The target is the putative type IV secretion system lipoprotein VirB7, from the Bacteroidota/Chlorobiota group: MKRIIPAIFLMLLLTGCSRDLKAVYSNENGSPVKQGGAKPFTFEVYSELEIVKIRTYHWNDGKGSPAGDIILVGADGKERRRWNAEAKTGRNGVASAIWEAETGIILKPGRYSVKTSDDRTWSYNEASLGAGFTSIYTQK

The starting design is a 67-residue minibinder with three helices: QLNYRQRLRAAKKKGKPTTIRVYFEYFLSMMRQALEIKRSGGPPNPDFDFEEEMEDMFEDFLEFLQQ

Predicted structure:
Amino acid sequence: MKRIIPAIFLMLLLTGCSRDLKAVYSNENGSPVKQGGAKPFTFEVYSELEIVKIRTYHWNDGKGSPAGDIILVGADGKERRRWNAEAKTGRNGVASAIWEAETGIILKPGRYSVKTSDDRTWSYNEASLGAGFTSIYTQK
Amino acid sequence: QLNYRQRLRAAKKKGKPTTIRVYFEYFLSMMRQALEIKRSGGPPNPDFDFEEEMEDMFEDFLEFLQQ
């Protein structure tokens, strides 16, 4: 409680804090996660947008998941791009809980989905409506 | 899906009052989420940084208000 509510006040007190990437799409949240069958993450691009990183979450009951692929799919169901993800350690020390891809592509307006090569370890919950936890970044 | 960033992009096409309402809904949902986790006694997502997420979205909101 105290850490979450004071976050608004801390943001008012913390000046000069800056990051070089901005999440433009994300369904991640703080509620407990499940594994064993995440659905694709779907998003809409309204105007031309460069994306530079995609992150998927694979806590997998504290076991992590060896990095596989992150896949971008268009509205027609066809694979547009596929990246071999890099594994990253989660904030609480779980190796390979986070998959990241450096994407460096420009998306035209349209509907897209993200899939992973291992939906069984891709974290999700009711708040994400069963879609795997995904964050997509652009340059600030 | 909890894709508030997507909802914000759509709301900006409709105007400033609609967009402010979506930011407000986001901040309320984050506070409700924290309370629900506390009440349930269940473990939160160990890798979700509530403070960082709130900071990012609040900065985004302030930038929006300056437009």
């Amino acid at each position: 409680m105290k850490r979450i509510i004071p976050a608004i006040f801390l943001m008012l007190l913390l000046t000069g804090c800056s990051r070089d990437l901005k999440a433009v799409y994300s369904n991640e949240n703080g509620s407990p996660v499940k594994q064993g069958g995440a659905k694709p993450f779907t998003f809409e691009v309204y105007s031309e947008l460069e994306i530079v990183k995609i992150r998927t979450y694979h806590w997998n009951d504290g076991k992590g998941s060896p990095a596989g692929d992150i896949i971008l799919v268009g509205a027609d169901g066809k694979e547009r791009r596929r990246w071999n993800a890099e594994a990253k350690t989660g904030r609480n020390g779980v190796a390979s809980a986070i998959w990241e891809a450096e994407t460096g592509i420009i998306l035209k307006p349209g509907r897209y989905s993200v899939k992973t090569s291992d939906d069984r370890t891709w974290s999700y919950n009711e708040a994400s409506l069963g879609a795997g936890f995904t964050s997509i970044y652009t340059q600030k | 899906q909890l894709n508030y960033r997507q909802r914000l992009r759509a709301a900006k096409k409709k105007g400033k009052p609609t967009t402010i309402r979506v930011y407000f809904e986001y901040f309320l949902s984050m506070m409700r989420q924290a309370l629900e986790i506390k009440r349930s006694g269940g473990p939160p997502n160990p890798d979700f940084d509530f403070e960082e997420e709130m900071e990012d979205m609040f900065e985004d909101f302030l930038e929006f208000l300056q437009q």

The site has two main parts. The binder's first helix lies against target strand residues A23 to S26 and E44, and against loop residue Y46. The binder loop between helices 2 and 3 meets the target loops around G30 and R91, along with Y57 and W59. All structures and outcomes here are computed, so statements about binding describe how good an interface looks in prediction, without support from experiment. Each design is compared with the best one so far, called the template.

The first design is A34Q/P46V. Binder A34, in helix 2, has no steady target contact, while P46 rests against target W59 and N92. Predicted affinity decreases sharply, and the binder cannot be placed with confidence. Proline may hold its loop in shape as well as supply contacts, but either change could be responsible.

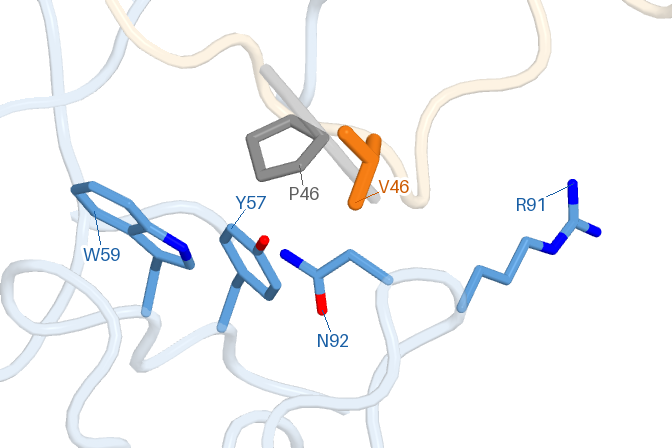
P46V is shown with the old side chain in gray, the new one in orange, and target Y57, W59, R91 and N92 in blue. Only one of the repeated predictions is pictured each time, with dashes for its possible hydrogen bonds; a bond that most other predictions lack is treated as absent in the text.

Y4S replaces a helix 1 tyrosine that only grazes target S26. The modelled interaction gets much weaker, and no reliable pose emerges. So slight a contact does not explain the loss; the ring may instead support the binder's own structure.

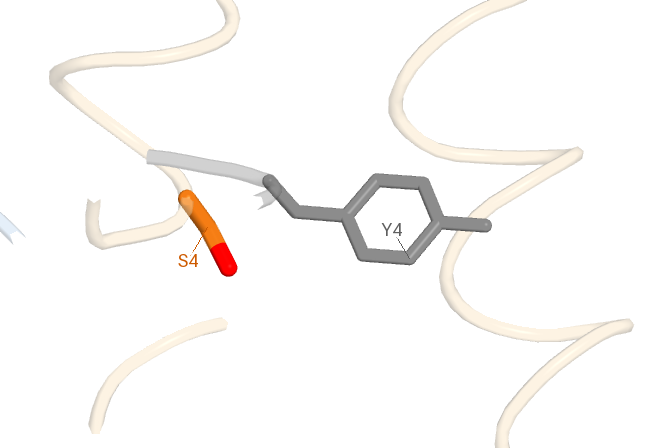
Y4S is laid onto the template's pose, with no target residue near enough to draw.

Q33V changes a helix 2 glutamine that lies against target G30 and hydrogen bonds to its backbone. This is expected to hurt. Valine merely brushes target S31, probably because a short, nonpolar side chain offers nothing to the loop's polar groups.

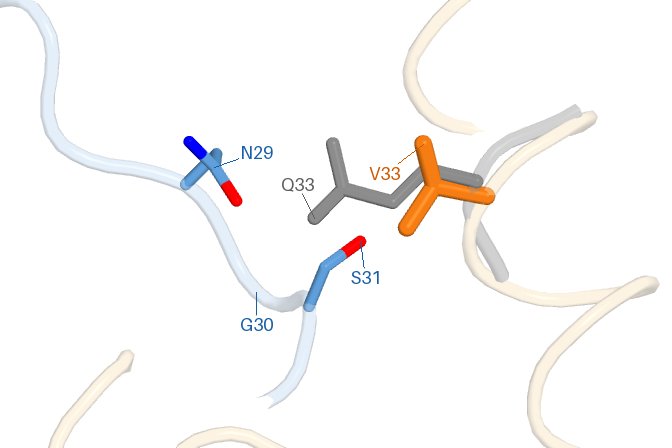
Q33V appears beside target N29, G30 and S31.

In A10S/D47E, the original alanine touches target Y46. The aspartate sits against target Y57, G90 and R91, hydrogen bonding to Y57 and to the backbone of R91 and N92. Predicted affinity decreases, and the pose becomes uncertain. Glutamate's extra carbon could misplace the carboxylate, although the serine may also contribute.

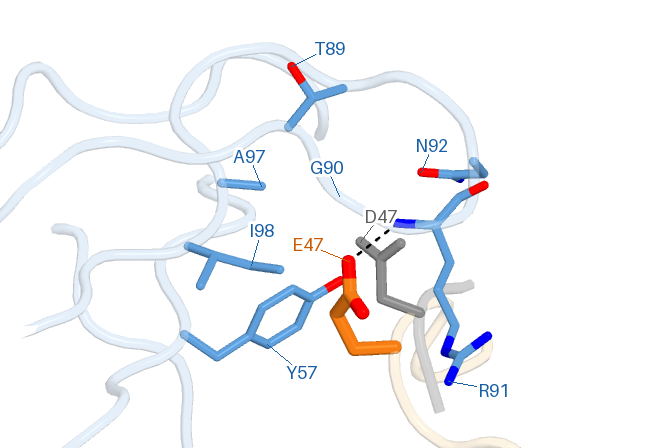
D47E is shown among target Y57, G90, R91 and N92.

D47N/F50I alters the same aspartate and a helix 3 phenylalanine that contacts target G30. The design is expected to be a weaker binder. N47 keeps the hydrogen bond to the target's R91 backbone but loses those to Y57 and N92, and I50 has no steady contact. Binder N45 also loses its bond to Y57. These losses seem to outweigh a new salt bridge from binder E52 to target R91.

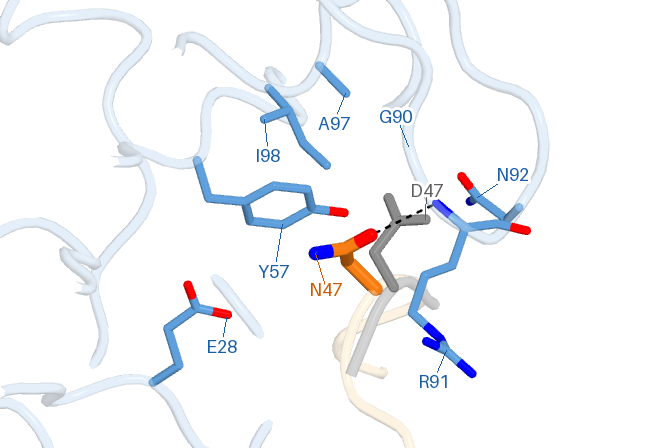
D47N is drawn with target Y57, G90, R91 and N92.

Next comes R5V/I37L. Binder R5 stretches along target A23, V24 and Y25 and hydrogen bonds to the A23 backbone, while I37 in helix 2 touches target G30. Predicted affinity falls steeply, with no dependable pose. Valine may be too short to cover the strand, though its effect is not isolated.

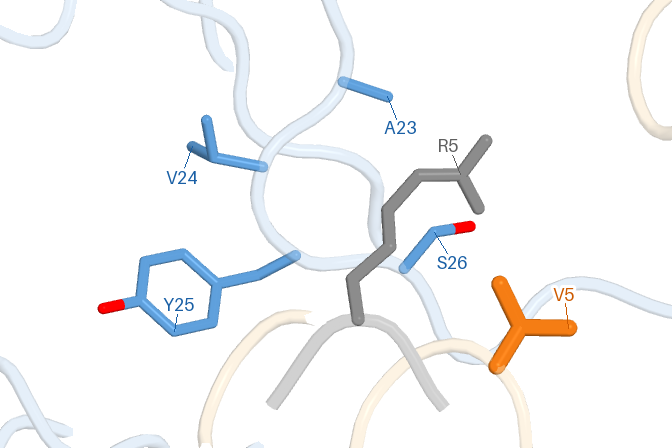
R5V is laid onto the template's pose beside target A23 to S26.

Q1Y/R5L replaces that arginine again, together with the binder's first residue, which lightly touches target F41, L129 and nearby residues. This is expected to hurt greatly. The binder's placement is unresolved, which suggests that a nonpolar side chain at position 5 may not suffice, unless Y1 is to blame.

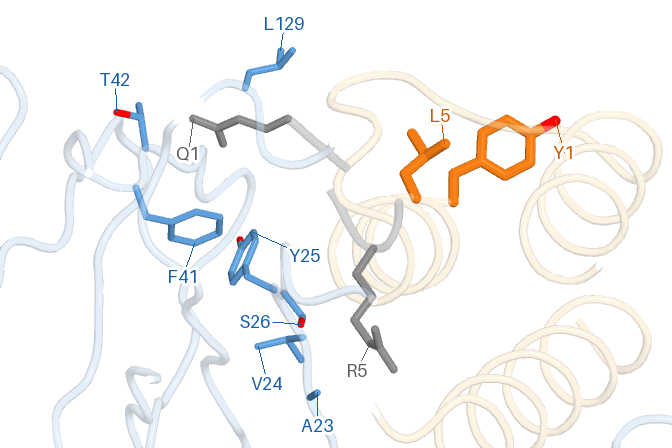
Q1Y/R5L is overlaid on the template's pose near target A23 to S26, F41 and L129.

R5T changes only the arginine lying along target A23 to Y25. The modelled interaction gets far weaker, and no convincing pose remains. Here position 5 alone accounts for the loss. Threonine, like valine, is short and branches near the backbone, so it probably covers little of the strand and suits the helix poorly.

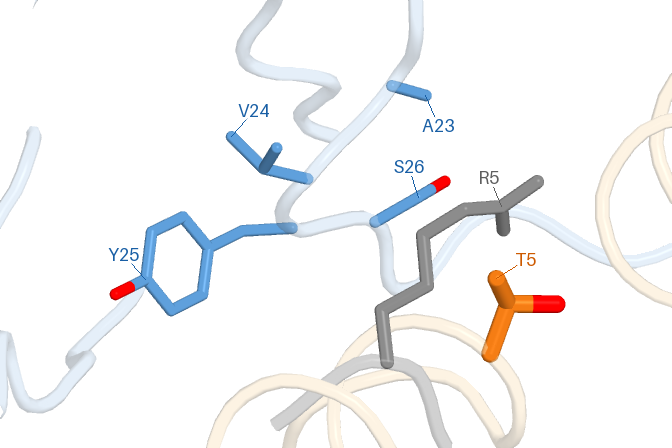
R5T is placed on the template's pose next to target A23 to S26.

R9Q/K13Q removes two positive charges from helix 1. Both original residues touch target Y46, and R9 also contacts and hydrogen bonds to target Y25. Predicted affinity increases, and this design becomes the template. The pose shifts: Q9 lies against target V24 and Y25, while Q13 keeps the Y46 contact and hydrogen bonds to Y25 and the backbone of Y46 and S47. Binder R5, Q6 and K14 gain contacts with target S26, T42 and Y46, respectively. Neutral amides, which both donate and accept hydrogen bonds, may fit this surface better, but neither change can be credited alone.

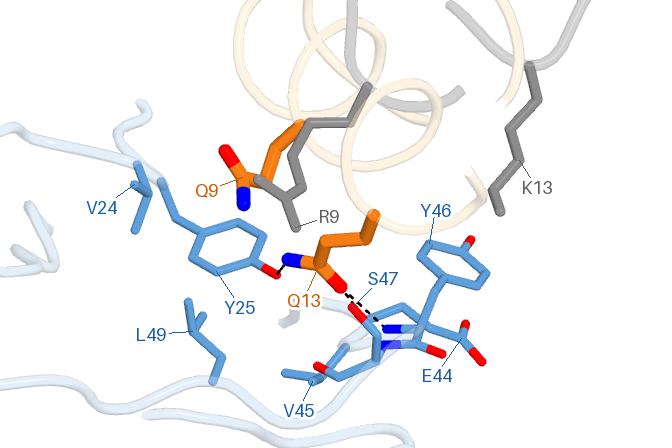
R9Q/K13Q is shown with target V24, Y25, Y46 and S47, the earlier binder laid onto the new pose.

In F48Q/D60E, the original phenylalanine covers target E28, N29 and G30, and the helix 3 aspartate forms a salt bridge with target K22. The result is expected to be a much weaker binder, and its pose is unreliable. Since glutamate retains the charge, losing the flat ring against the target loop is the likelier cause.

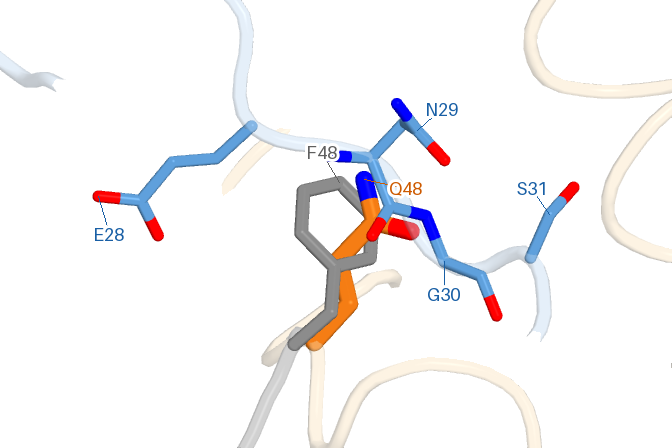
F48Q is overlaid on the template's pose beside target E28 to S31.

Q33N shortens the binder side chain that hydrogen bonds to the backbone of target G30. Predicted affinity is essentially unchanged, and the template keeps Q33. The asparagine bonds to target S31 instead, and binder D56 gains a salt bridge with target R19. Set beside Q33V, this suggests that hydrogen bonding matters more here than exact length.

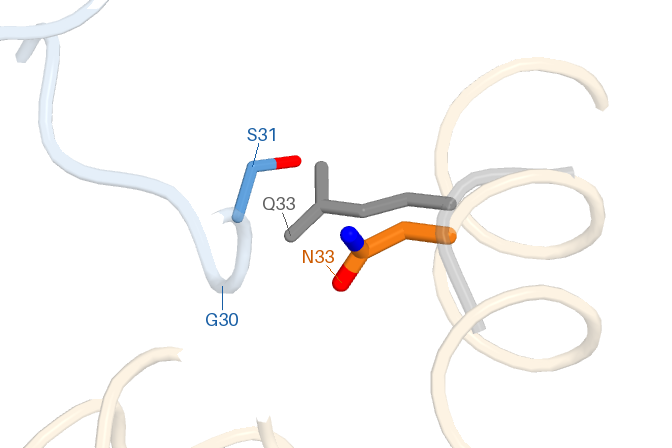
Q33N appears with target G30 and S31, the earlier binder laid onto the new pose.

Q9V/Q13N changes the glutamine against target V24 and Y25 and the one bonded to target Y25, Y46 and S47. The modelled interaction weakens greatly, leaving no trustworthy pose. Asparagine may fall short of those partners, and valine may unsettle the helix.

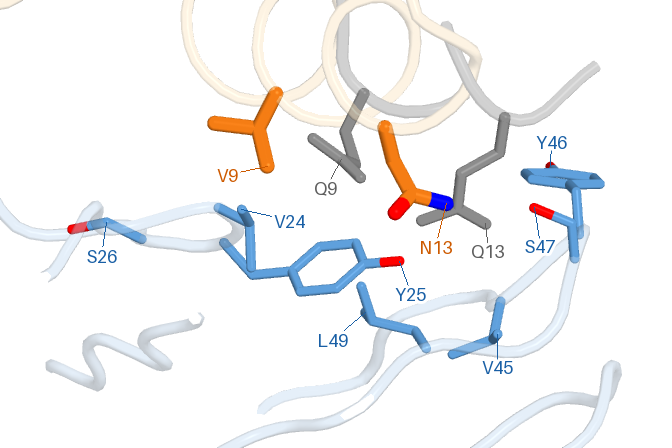
Q9V/Q13N is laid onto the template's pose near target V24, Y25, Y46 and S47.

Q1R/P43E alters two binder loop positions: Q1 just reaches target L129, and P43 has no steady contact. The pair is expected to help, and both changes enter the template. R1 and E43 only skim target L129 and P32, respectively. Elsewhere, binder N3 trades its bond to target S26 for contact with N27, binder Q6 moves its hydrogen bond from target T42 to E44 and touches Y25, and binder Q13 loses its bond to Y25. These mixed rearrangements do not clearly explain the gain.

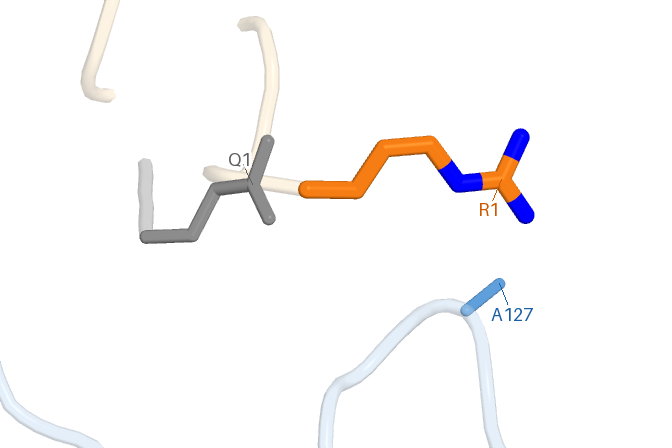
Q1R is drawn with target A127, the earlier binder laid onto the new pose.

E43L/D47E replaces the glutamate near target P32 and the aspartate bonded to target Y57 and the R91 backbone. Predicted affinity decreases. L43 remains peripheral, while E47 still bonds to R91 and reaches target I98 but loses the Y57 hydrogen bond. Every replacement of D47 so far has come with a setback, suggesting that both its length and charge matter, although none was made alone.

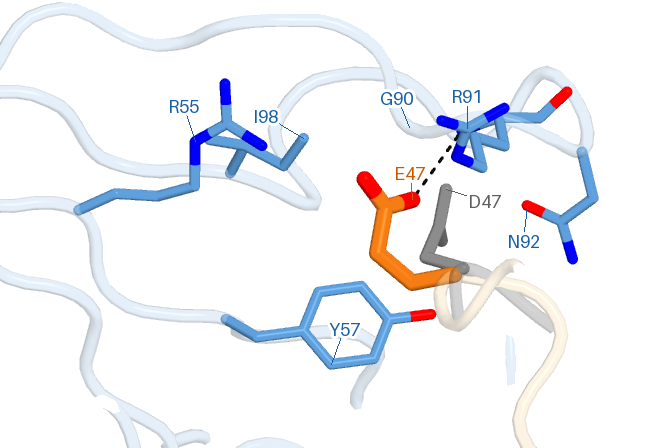
D47E is shown with target Y57, R91, N92 and I98.

In Q13M/D60H, the original residues supply a contact with target Y46 and the salt bridge to target K22. These changes are expected to hurt badly, and the binder finds no clear pose. Histidine cannot supply the negative charge and methionine lacks glutamine's amide, so either loss might matter.

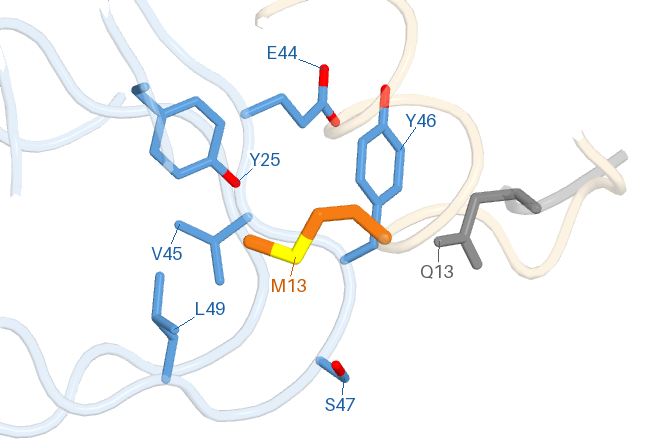
Q13M is placed on the template's pose near target Y25, Y46 and S47.

N45E/E52A follows. Binder N45 nestles against target G30 and V33 and bonds to the backbone of N29 and G30, while E52 pairs with target R91. The modelled interaction gets weaker. E45 keeps the G30 bond and trades the N29 bond for ones to target V33 and Y57, but A52 has no steady contact. The new bonds may not repay the lost salt bridge, or the cost of placing another acid near binder D47.

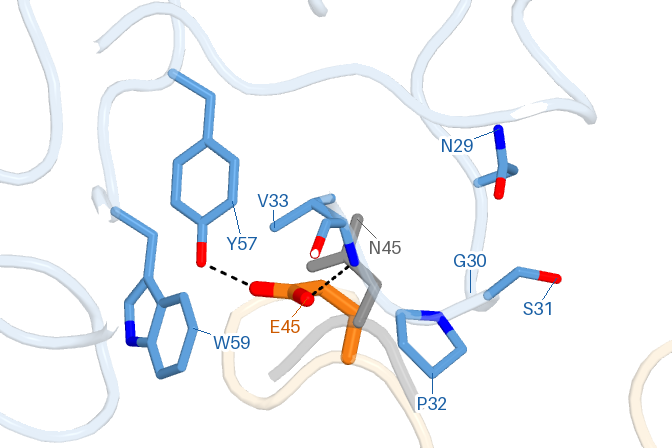
N45E appears among target N29, G30, V33 and Y57.

Q9D/F48Y changes a glutamine now touching target V24, Y25 and Y46, and the ring over target E28 to G30. Predicted affinity drops sharply, with no well-defined pose. A short, charged aspartate may suit the aromatic patch poorly, or the added hydroxyl may crowd the target loop.

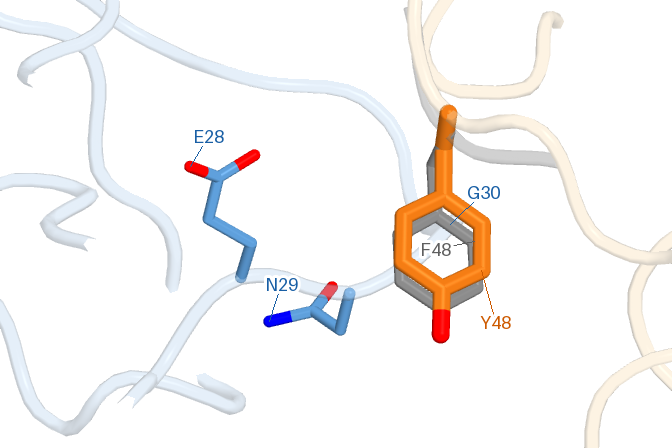
F48Y is drawn beside target E28, N29 and G30.

R5Y replaces the arginine that, in this template, bonds to the target's A23 backbone and touches Y25 and S26. The design is expected to be a stronger binder and becomes the template. Tyrosine gives up the hydrogen bond but lies along all of target A23 to S26. Binder D47 regains its bond to target N92 and binder D49 settles against target R91, though binder Q33 loses some contacts. Given the valine, leucine and threonine designs, the strand seems to favor a long side chain with a flat end, which arginine and tyrosine both provide.

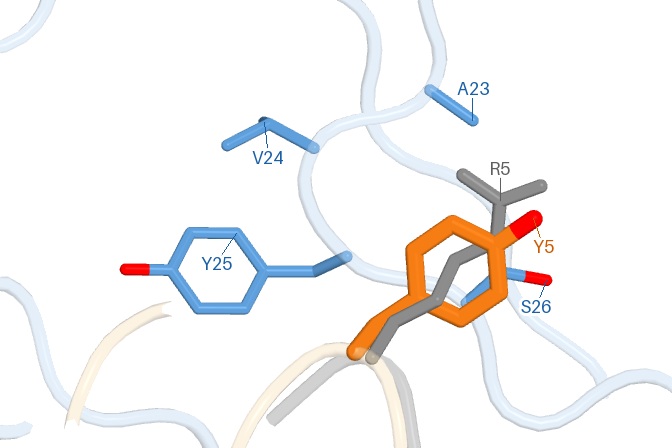
R5Y is shown alongside target A23, V24, Y25 and S26.

In N3P/Q6P, the original asparagine bonds to the backbone of target S26, and the glutamine touches target Y25 and E44 and bonds to the E44 backbone. The modelled interaction gets much weaker. P3 only grazes target A127, P6 has no steady contact, and binder Y5 loses target A23 and V24. Proline cannot make the lost hydrogen bonds and probably distorts the start of helix 1, which new bonds elsewhere do not offset.

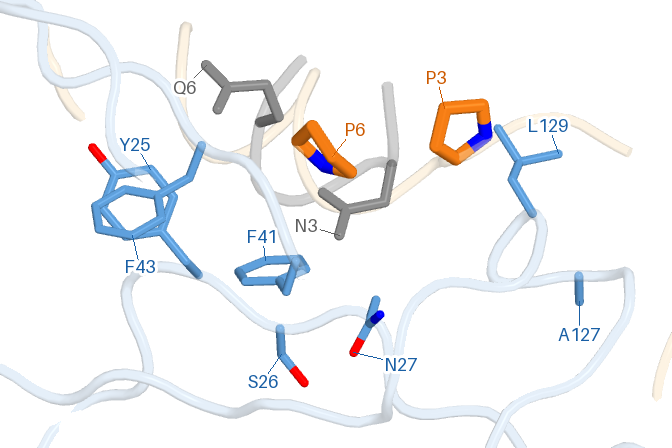
N3P/Q6P is drawn with target Y25, S26, F41 and A127.

The best design overall carries Q1R/R5Y/R9Q/K13Q/P43E, and its predicted affinity is far higher than that of the start: RLNYYQRLQAAKQKGKPTTIRVYFEYFLSMMRQALEIKRSGGEPNPDFDFEEEMEDMFEDFLEFLQQ

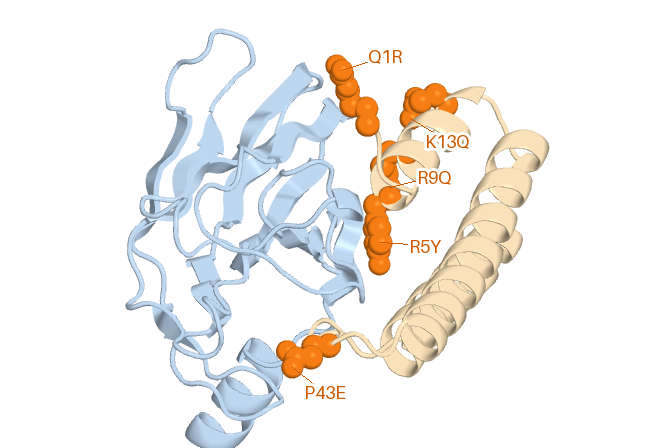
The final complex shows the target in pale blue and the binder in pale orange, with side chains that differ from the start as orange spheres.

The predictions favor a binder that engages both parts of the site. Along target A23 to S26, they favor a long, flat side chain at binder position 5, with tyrosine the best of those tried. Around target Y25 and Y46, they prefer the pair of glutamines at 9 and 13, while binder N3 and Q6 supply amides for the target backbone. Binder Y4 is worth retaining despite its slight contact, and R1 with E43 is favored for reasons the contacts leave unclear.

At the target loops, the favored binder keeps N45, P46 and F48, with a short acid at 47 to bridge target Y57 and the backbone of R91 and N92. An amide at binder position 33 serves target G30 or S31, and acids at 49, 52 and 60 pair with target R91 and K22. Much of this rests on paired changes or contacts alone, so individual preferences are tentative. The predictions argue against short, branched residues at 5, prolines at 3 and 6, valine at 33, and removing the acids that face the target's positive charges.